# Mutations in a minibinder against a DUF3077 domain-containing protein

Target, from *Halopseudomonas xinjiangensis*: MNAIVQGLAPTSIKTDEGTAFCNTGWVEKQQRLFTVNVGVDITDALQTASDMLDTALTPVNAAGMGEPLVDNNAWLVHHTLESAKAVVDAVHQALKERGINA

Starting binder, 69 residues: SDAIKKIRELKDELEKNSKNPELAKKVGDFVDSAIKALEESEKTGDEDEEVIKILVKIAITLLKAAIKN

Predicted complex (target, then binder):
Amino acid sequence: MNAIVQGLAPTSIKTDEGTAFCNTGWVEKQQRLFTVNVGVDITDALQTASDMLDTALTPVNAAGMGEPLVDNNAWLVHHTLESAKAVVDAVHQALKERGINA
Amino acid sequence: SDAIKKIRELKDELEKNSKNPELAKKVGDFVDSAIKALEESEKTGDEDEEVIKILVKIAITLLKAAIKN
């Protein structure tokens, strides 16, 4: 059995505490609903973000072909993009922290 | 890297040609985050090819969709 090299098993790089996102309530409150959890494998997190974006691009592409993107679908696309960006930011921070450990 | 250079060129094209500046800004902000993560991945020397591949795919796909629509 030669499962010695699980070379893409990056068990050593996990998300660190992320920045909160998804503003709620009125602007001056600066309340935010979500953050990316600590301790998530960065490859798994990025794969999920990629899948979310692929799904959200379906209604965006349909709008380019003549199906109108109405308010609710526009907000869904916006929220998906914001969530995916939060994942990428958490990954970026995790990569920076790895470099400090060197 | 060649991928980061292509991503920056597409970002510039989006900013110059966008009919929806709010969307262009949000896509641009996401792309900036992706570039930072790509630069860190290359700098740390960790051969996480899957991380790089996913980030490049996401950035280019999103930019092309935003430019087209």
């Amino acid at each position: 059995m030669n499962a010695i090299v699980q070379g893409l098993a990056p068990t050593s790089i996990k998300t660190d505490e992320g920045t909160a996102f998804c503003n709620t309530g009125w602007v001056e409150k600066q309340q935010r609903l979500f953050t990316v959890n600590v301790g998530v494998d960065i490859t798994d997190a990025l794969q999920t973000a990629s899948d979310m974006l692929d799904t959200a691009l379906t209604p965006v592409n349909a709008a380019g072909m003549g199906e109108p993107l109405v308010d609710n679908n526009a907000w869904l696309v916006h929220h998906t993009l914001e969530s995916a960006k939060a994942v990428v930011d958490a990954v970026h921070q995790a990569l920076k922290e790895r470099g400090i450990n060197a | 890297s060649d991928a980061i250079k292509k991503i920056r060129e597409l970002k510039d094209e989006l900013e110059k040609n966008s009919k929806n500046p709010e969307l262009a800004k949000k896509v641009g902000d996401f792309v900036d985050s992706a570039i930072k993560a790509l630069e860190e991945s290359e700098k740390t020397g960790d051969e996480d090819e899957e991380v790089i591949k996913i980030l490049v795919k996401i950035a280019i796909t999103l930019l092309k969709a935003a430019i087209k629509n």

The site was a largely helical surface of the target, with hydrophobic residues (Leu46, Leu53, Leu81, Val88, Leu95) beside polar ones (His78, Lys85, Asp89, His92). The binder met it with helices 2 and 3. All structures and outcomes here were computed, not measured. Residues belong to the binder unless marked as the target's.

## Trial 1

Mutating Lys26 to Glu greatly tightened the predicted grip on the target. Both side chains, on helix 2, packed against target His78 and hydrogen-bonded to it, so contacts alone did not explain the gain. A carboxylate may suit histidine better than a positive amine does, especially if the ring is partly protonated. This variant became the best design so far.

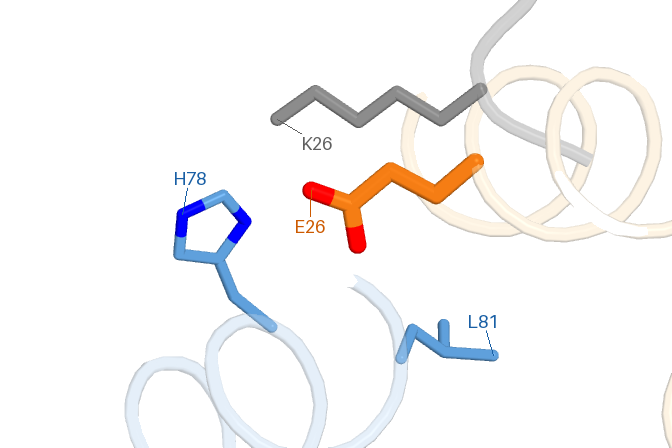
Lys26 to Glu beside target His78 and Leu81, with the old side chain gray, the new one orange and target residues blue. Each close-up shows one of several predicted models, with close polar atoms joined by dashes; the description keeps to bonds found in a majority of the models.

## Trial 2

Ser33 to Leu, Glu50 to Lys and Ala65 to Gln together gave a large loss in predicted affinity. No reliable binding arrangement emerged. Ser33 had hydrogen-bonded to target Asp89, which a leucine side chain cannot do. On helix 3, Glu50 had rested against target Thr43, while Ala65 had only grazed the surface. No single mutation could be blamed.

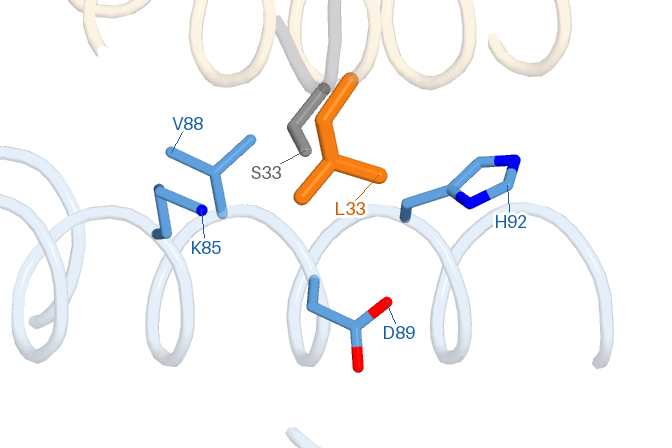
Ser33 to Leu near target Lys85, Val88, Asp89 and His92.

## Trial 3

For Phe30 to Leu, Lys57 to Arg and Leu62 to Tyr, the predicted outcome was much weaker binding. The complex could not be modelled with confidence. Phe30 had lain against target Leu53, Ala84, Lys85 and Val88, Leu62 had contacted target Leu81, and Lys57 had made little contact. Shrinking one hydrophobic residue while enlarging another may have spoiled the fit.

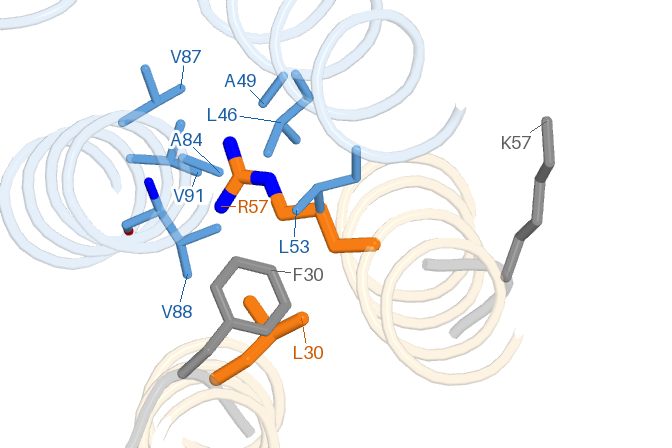
Phe30 to Leu and Lys57 to Arg, overlaid on the earlier pose, with target Leu46, Leu53, Ala84 and Val88.

## Trial 4

Following Glu40 to Asp, Leu62 to Phe and Ala65 to Pro, the binder was expected to bind less tightly. Phe62 kept target Leu81 and added Leu53, Ala56, Leu57 and Val60, while Pro65 met target Asn61. The shorter Asp40 hydrogen-bonded to target His92 but no longer reached Leu95 or Lys96. That loss, or helix strain from proline, may have outweighed the added packing.

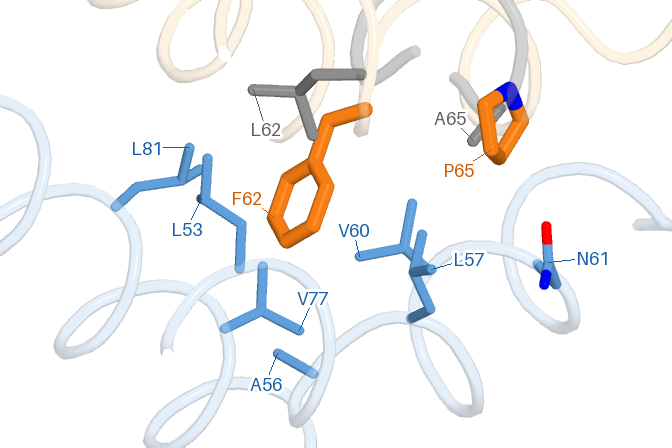
Leu62 to Phe and Ala65 to Pro among target Leu53, Leu57, Val60, Asn61 and Leu81.

## Trial 5

Against the best design so far, Asp46 to Pro roughly tied on predicted affinity. This loop residue had only brushed target Arg98, and proline made no lasting contact, so little seemed to be at stake. The mutation was not kept.

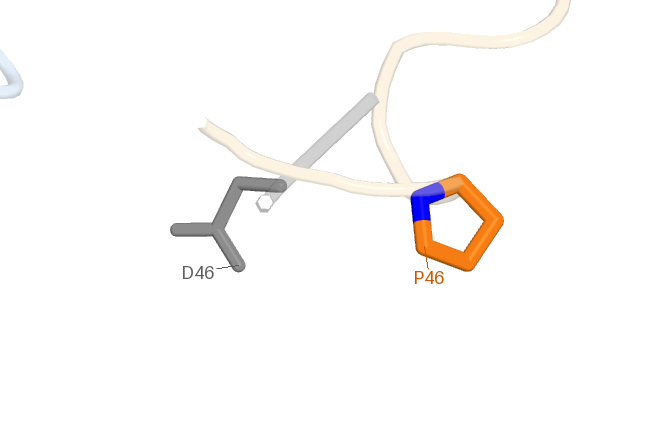
Asp46 to Pro, with the old binder overlaid on the new pose and no target residue close enough to draw.

## Trial 6

With Glu40 to Ser, the modelled grip loosened. Glutamate had packed from helix 2 against target His92, Leu95 and Lys96. Serine hydrogen-bonded to that histidine but kept only the leucine as a packing partner. The longer side chain probably covered this surface better, with a charge that suited the lysine.

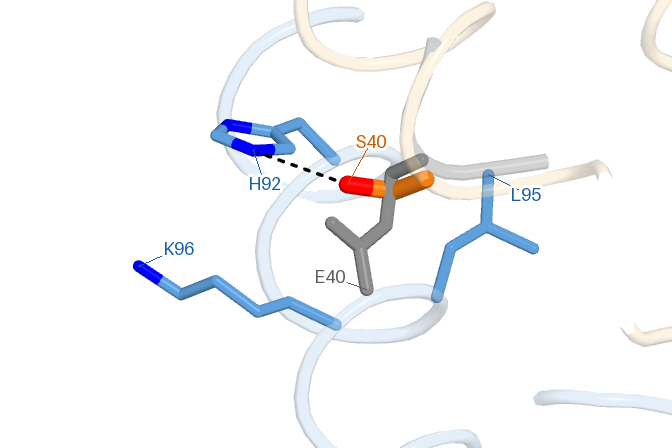
Glu40 to Ser beside target His92, Leu95 and Lys96.

## Trial 7

Ser41 to Lys brought a steep fall in predicted affinity. Serine, on helix 2, had scarcely reached target Leu95, whereas lysine packed against it. The added contact did not explain the fall, though placing a charge beside a hydrophobic residue may have been costly.

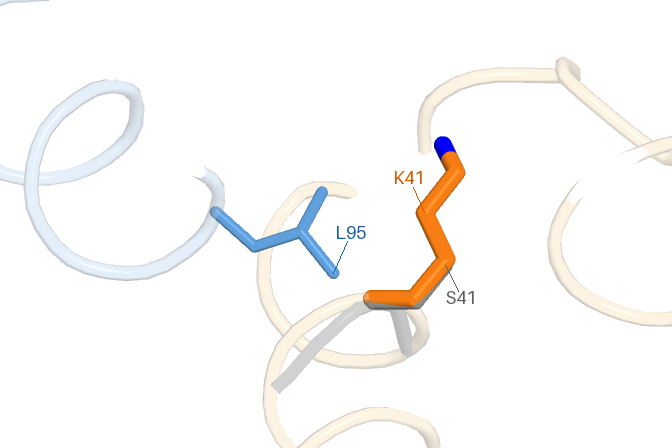
Ser41 to Lys beside target Leu95.

## Trial 8

The computed outcome of Phe30 to His was a large loss of affinity. No dependable pose was found. Histidine retained a ring, but a smaller, polar one, which presumably suited the nonpolar patch of target Leu53, Ala84 and Val88 poorly.

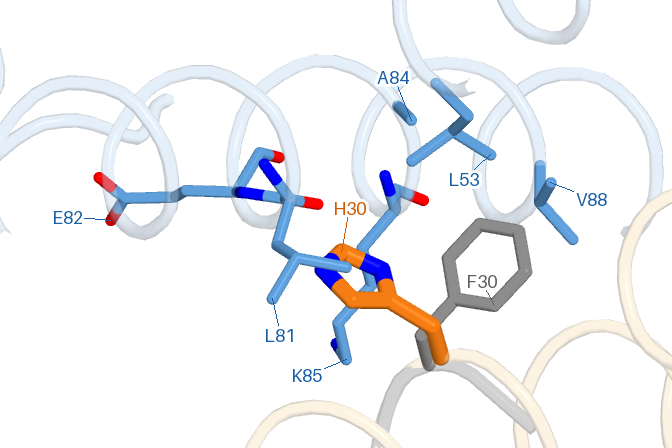
Phe30 to His, overlaid on the earlier pose, with target Leu53, Ala84, Lys85 and Val88.

## Trial 9

After Glu40 to Asp, Val51 to Ala and Leu55 to Met, predicted binding was far weaker. The binder's placement became uncertain. On helix 3, Val51 had packed against target Ile42 and Leu46, and Leu55 against target Leu46 and Val88. Disturbing this hydrophobic cluster while shortening residue 40 probably removed too much support, although the effects were not separated.

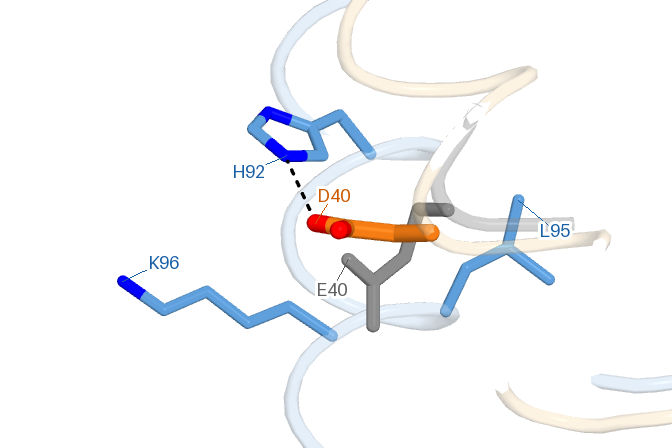
Glu40 to Asp near target His92, Leu95 and Lys96.

## Trial 10

The variant combining Glu26 to Asp, Ser33 to Leu and Ala34 to Met lost heavily on predicted affinity. Asp26, one carbon shorter, no longer held target His78. Leu33 packed more widely but gave up the hydrogen bond to target Asp89, and Met34 pressed against target Val88. The extra nonpolar contact apparently could not replace the polar links.

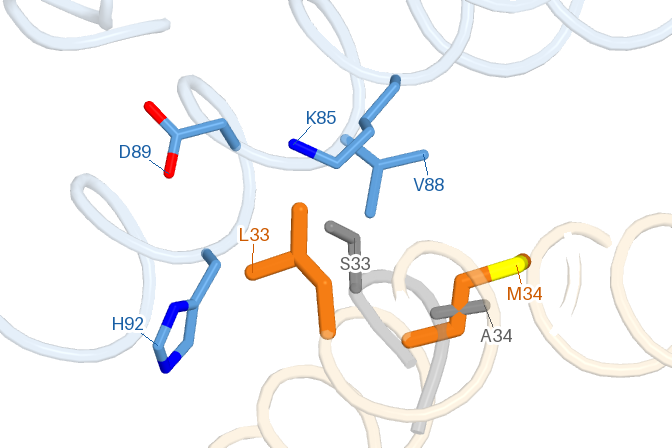
Ser33 to Leu and Ala34 to Met near target Lys85, Val88, Asp89 and His92.

## Trial 11

Ala37 to Gln sharply loosened the predicted grip. Alanine had sat on helix 2 against target His92, and the variant yielded no convincing complex. A long, polar side chain may not have fitted where the helices came so close.

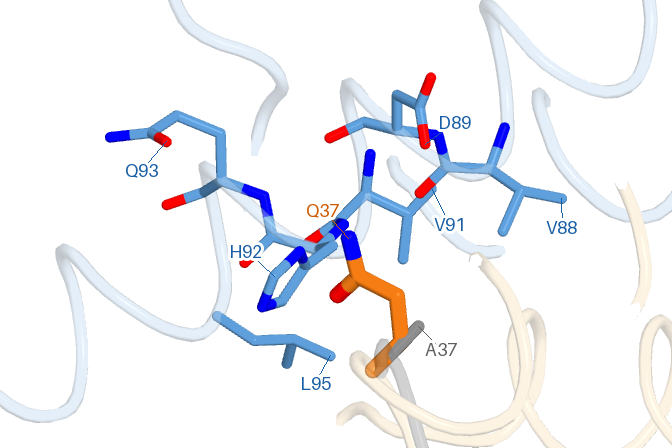
Ala37 to Gln, overlaid on the earlier pose, with target Val88, Val91, His92 and Leu95.

## Trial 12

Ala37 to Ile also appeared to cost a great deal of modelled affinity. Isoleucine reached target Val88, Val91 and Leu95 as well as His92, but Glu40 lost target Leu95 and Leu55 lost target Leu46. Its bulk may have displaced the surrounding packing.

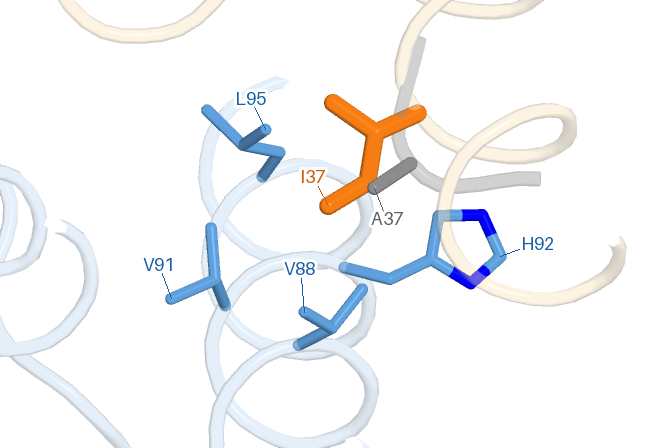
Ala37 to Ile among target Val88, Val91, His92 and Leu95.

## Trial 13

For Thr44 to Ile, the prediction was a gain in affinity. Threonine, on helix 2, had made no persistent contact, whereas isoleucine packed against target Gly99. A larger nonpolar group plausibly covered the backbone that glycine leaves exposed. Asn69 also formed a hydrogen bond to the backbone of target Val60. This became the best design so far.

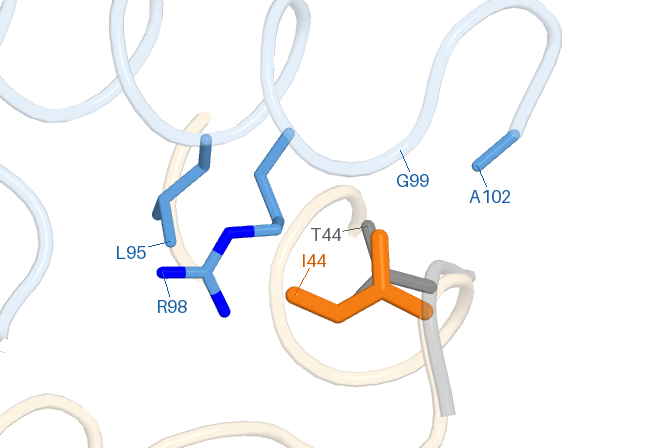
Thr44 to Ile near target Leu95, Arg98 and Gly99.

## Trial 14

Following Asp46 to Tyr, the binder was expected to bind about as tightly as before. Aspartate had been free of the target, while tyrosine extended from the loop to target Pro10, Ile13 and Leu95. Why this packing brought no clear benefit was not evident, and the mutation was dropped.

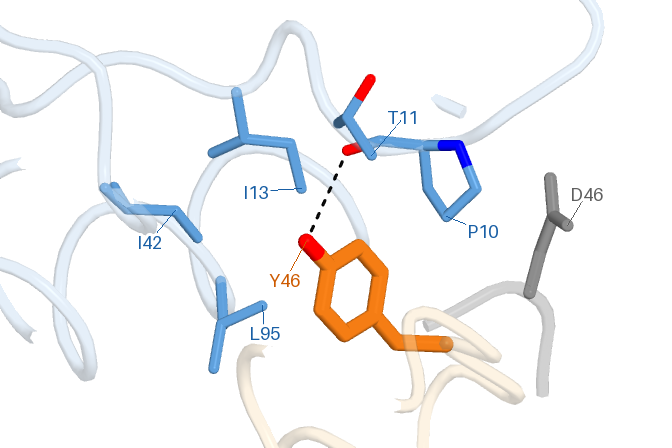
Asp46 to Tyr near target Pro10, Ile13 and Leu95.

## Trial 15

Lys36 to Arg, Ala37 to Val and Asp46 to Tyr together drew level with the best design so far in predicted affinity. Arg36 stayed against target His92 but lay near the like charge of Lys85. Val37 added target Val88 and Val91, and Tyr46 met target Ile13, Ile42 and Leu95. Valine, smaller than isoleucine, seemed tolerable in this combination, although opposing effects could have cancelled. None was kept from this trial.

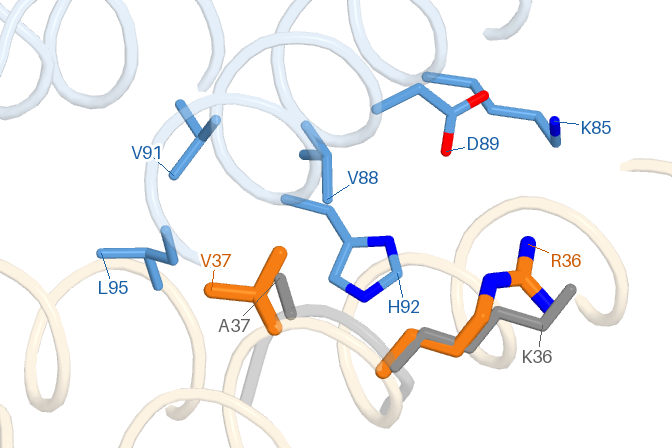
Ala37 to Val and Lys36 to Arg near target Lys85, Val88, Val91 and His92.

## Trial 16

With Glu22 to Leu, Lys36 to Arg and Lys68 to Gly, the computed grip tightened. Arg36 now formed a salt bridge with target Asp89, despite nearby Lys85. Residue 22 had no steady contact before or after, and residue 68 only skimmed the target. Ile44 exchanged target Gly99 for Leu95, and the backbone of Ala65 hydrogen-bonded to target Asn61 as Asn69 lost its contacts. The salt bridge may have helped, but its effect was not isolated. All three mutations were carried forward.

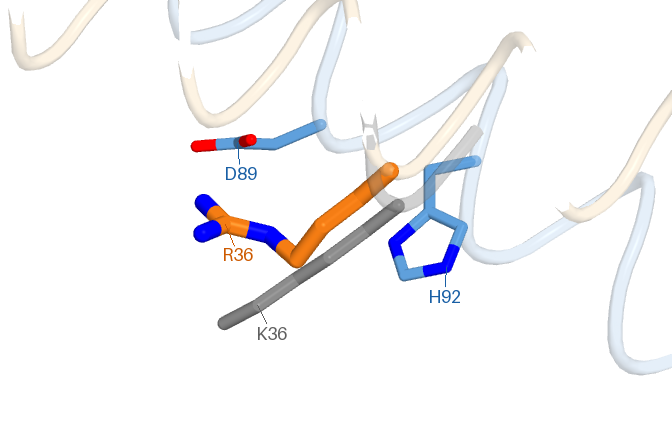
Lys36 to Arg beside target Asp89 and His92.

## Trial 17

Ala34 to Val made no real difference to predicted affinity. Valine turned a glancing contact between helix 2 and target Val88 into packing, perhaps too small a change to matter. Alanine was retained.

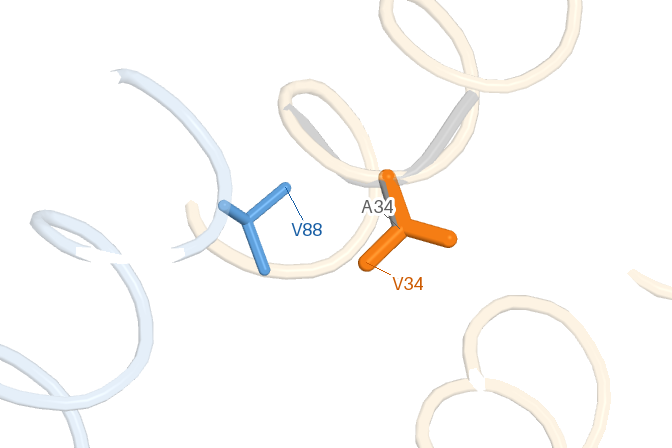
Ala34 to Val beside target Val88.

## Trial 18

The modelled outcome of Ile54 to Thr was essentially unchanged affinity. Threonine, also branched, preserved the contact between helix 3 and target Leu46, and Asp48 gained a hydrogen bond to target Thr43. The position seemed to accept some polarity, but isoleucine stayed.

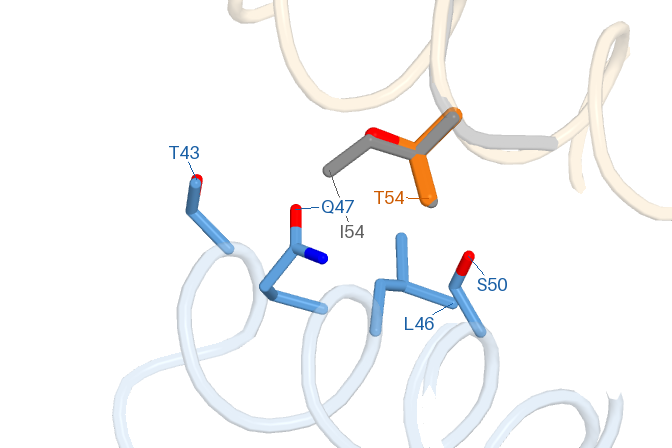
Ile54 to Thr near target Thr43, Leu46, Gln47 and Ser50.

## Trial 19

After Phe30 to Ala, the binder was predicted to bind far less tightly. Alanine kept target Lys85 but lost Leu53, Ala84 and Val88, and Leu55 also parted from that valine. Removing the ring probably left a gap in the hydrophobic center of the interface.

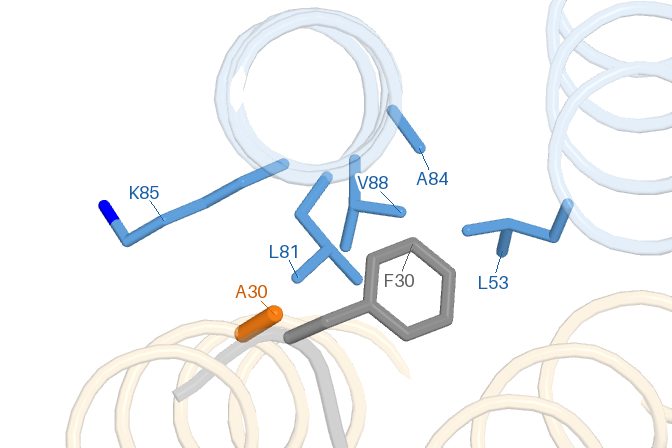
Phe30 to Ala among target Leu53, Ala84, Lys85 and Val88.

## The resulting design

The best design overall, from trial 16, carried Lys26 to Glu, Thr44 to Ile, Glu22 to Leu, Lys36 to Arg and Lys68 to Gly. Its interface was modelled with confidence, and its predicted binding was far stronger than at the start.

Final sequence: SDAIKKIRELKDELEKNSKNPLLAKEVGDFVDSAIRALEESEKIGDEDEEVIKILVKIAITLLKAAIGN

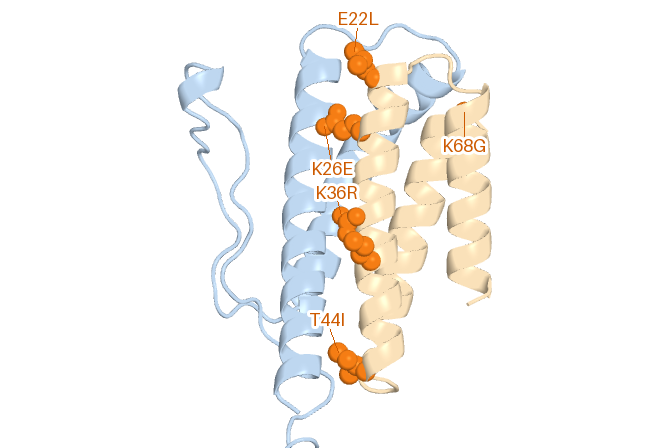
The final complex, with the target pale blue, the binder pale orange and side chains differing from the start as orange spheres.

## What the predictions favored

The predictions favored a hydrophobic center, with Phe30 against target Leu53, Ala84 and Val88. Val51, Leu55 and Leu62 supplied further nonpolar packing, though they were never changed alone. Around this center, the preferred residues were glutamate at 26 for target His78, glutamate at 40 for target His92, Leu95 and Lys96, a small side chain at 37 and isoleucine at 44. Ser33 and Arg36 paired with target Asp89, but were varied only in combinations.

The changes to avoid were a smaller or polar residue at 30, glutamine or isoleucine at 37, a shortened side chain at 40 and lysine at 41. Positions 34, 46 and 54 tolerated the single mutations tried, and extra contacts alone did not reliably improve predicted binding.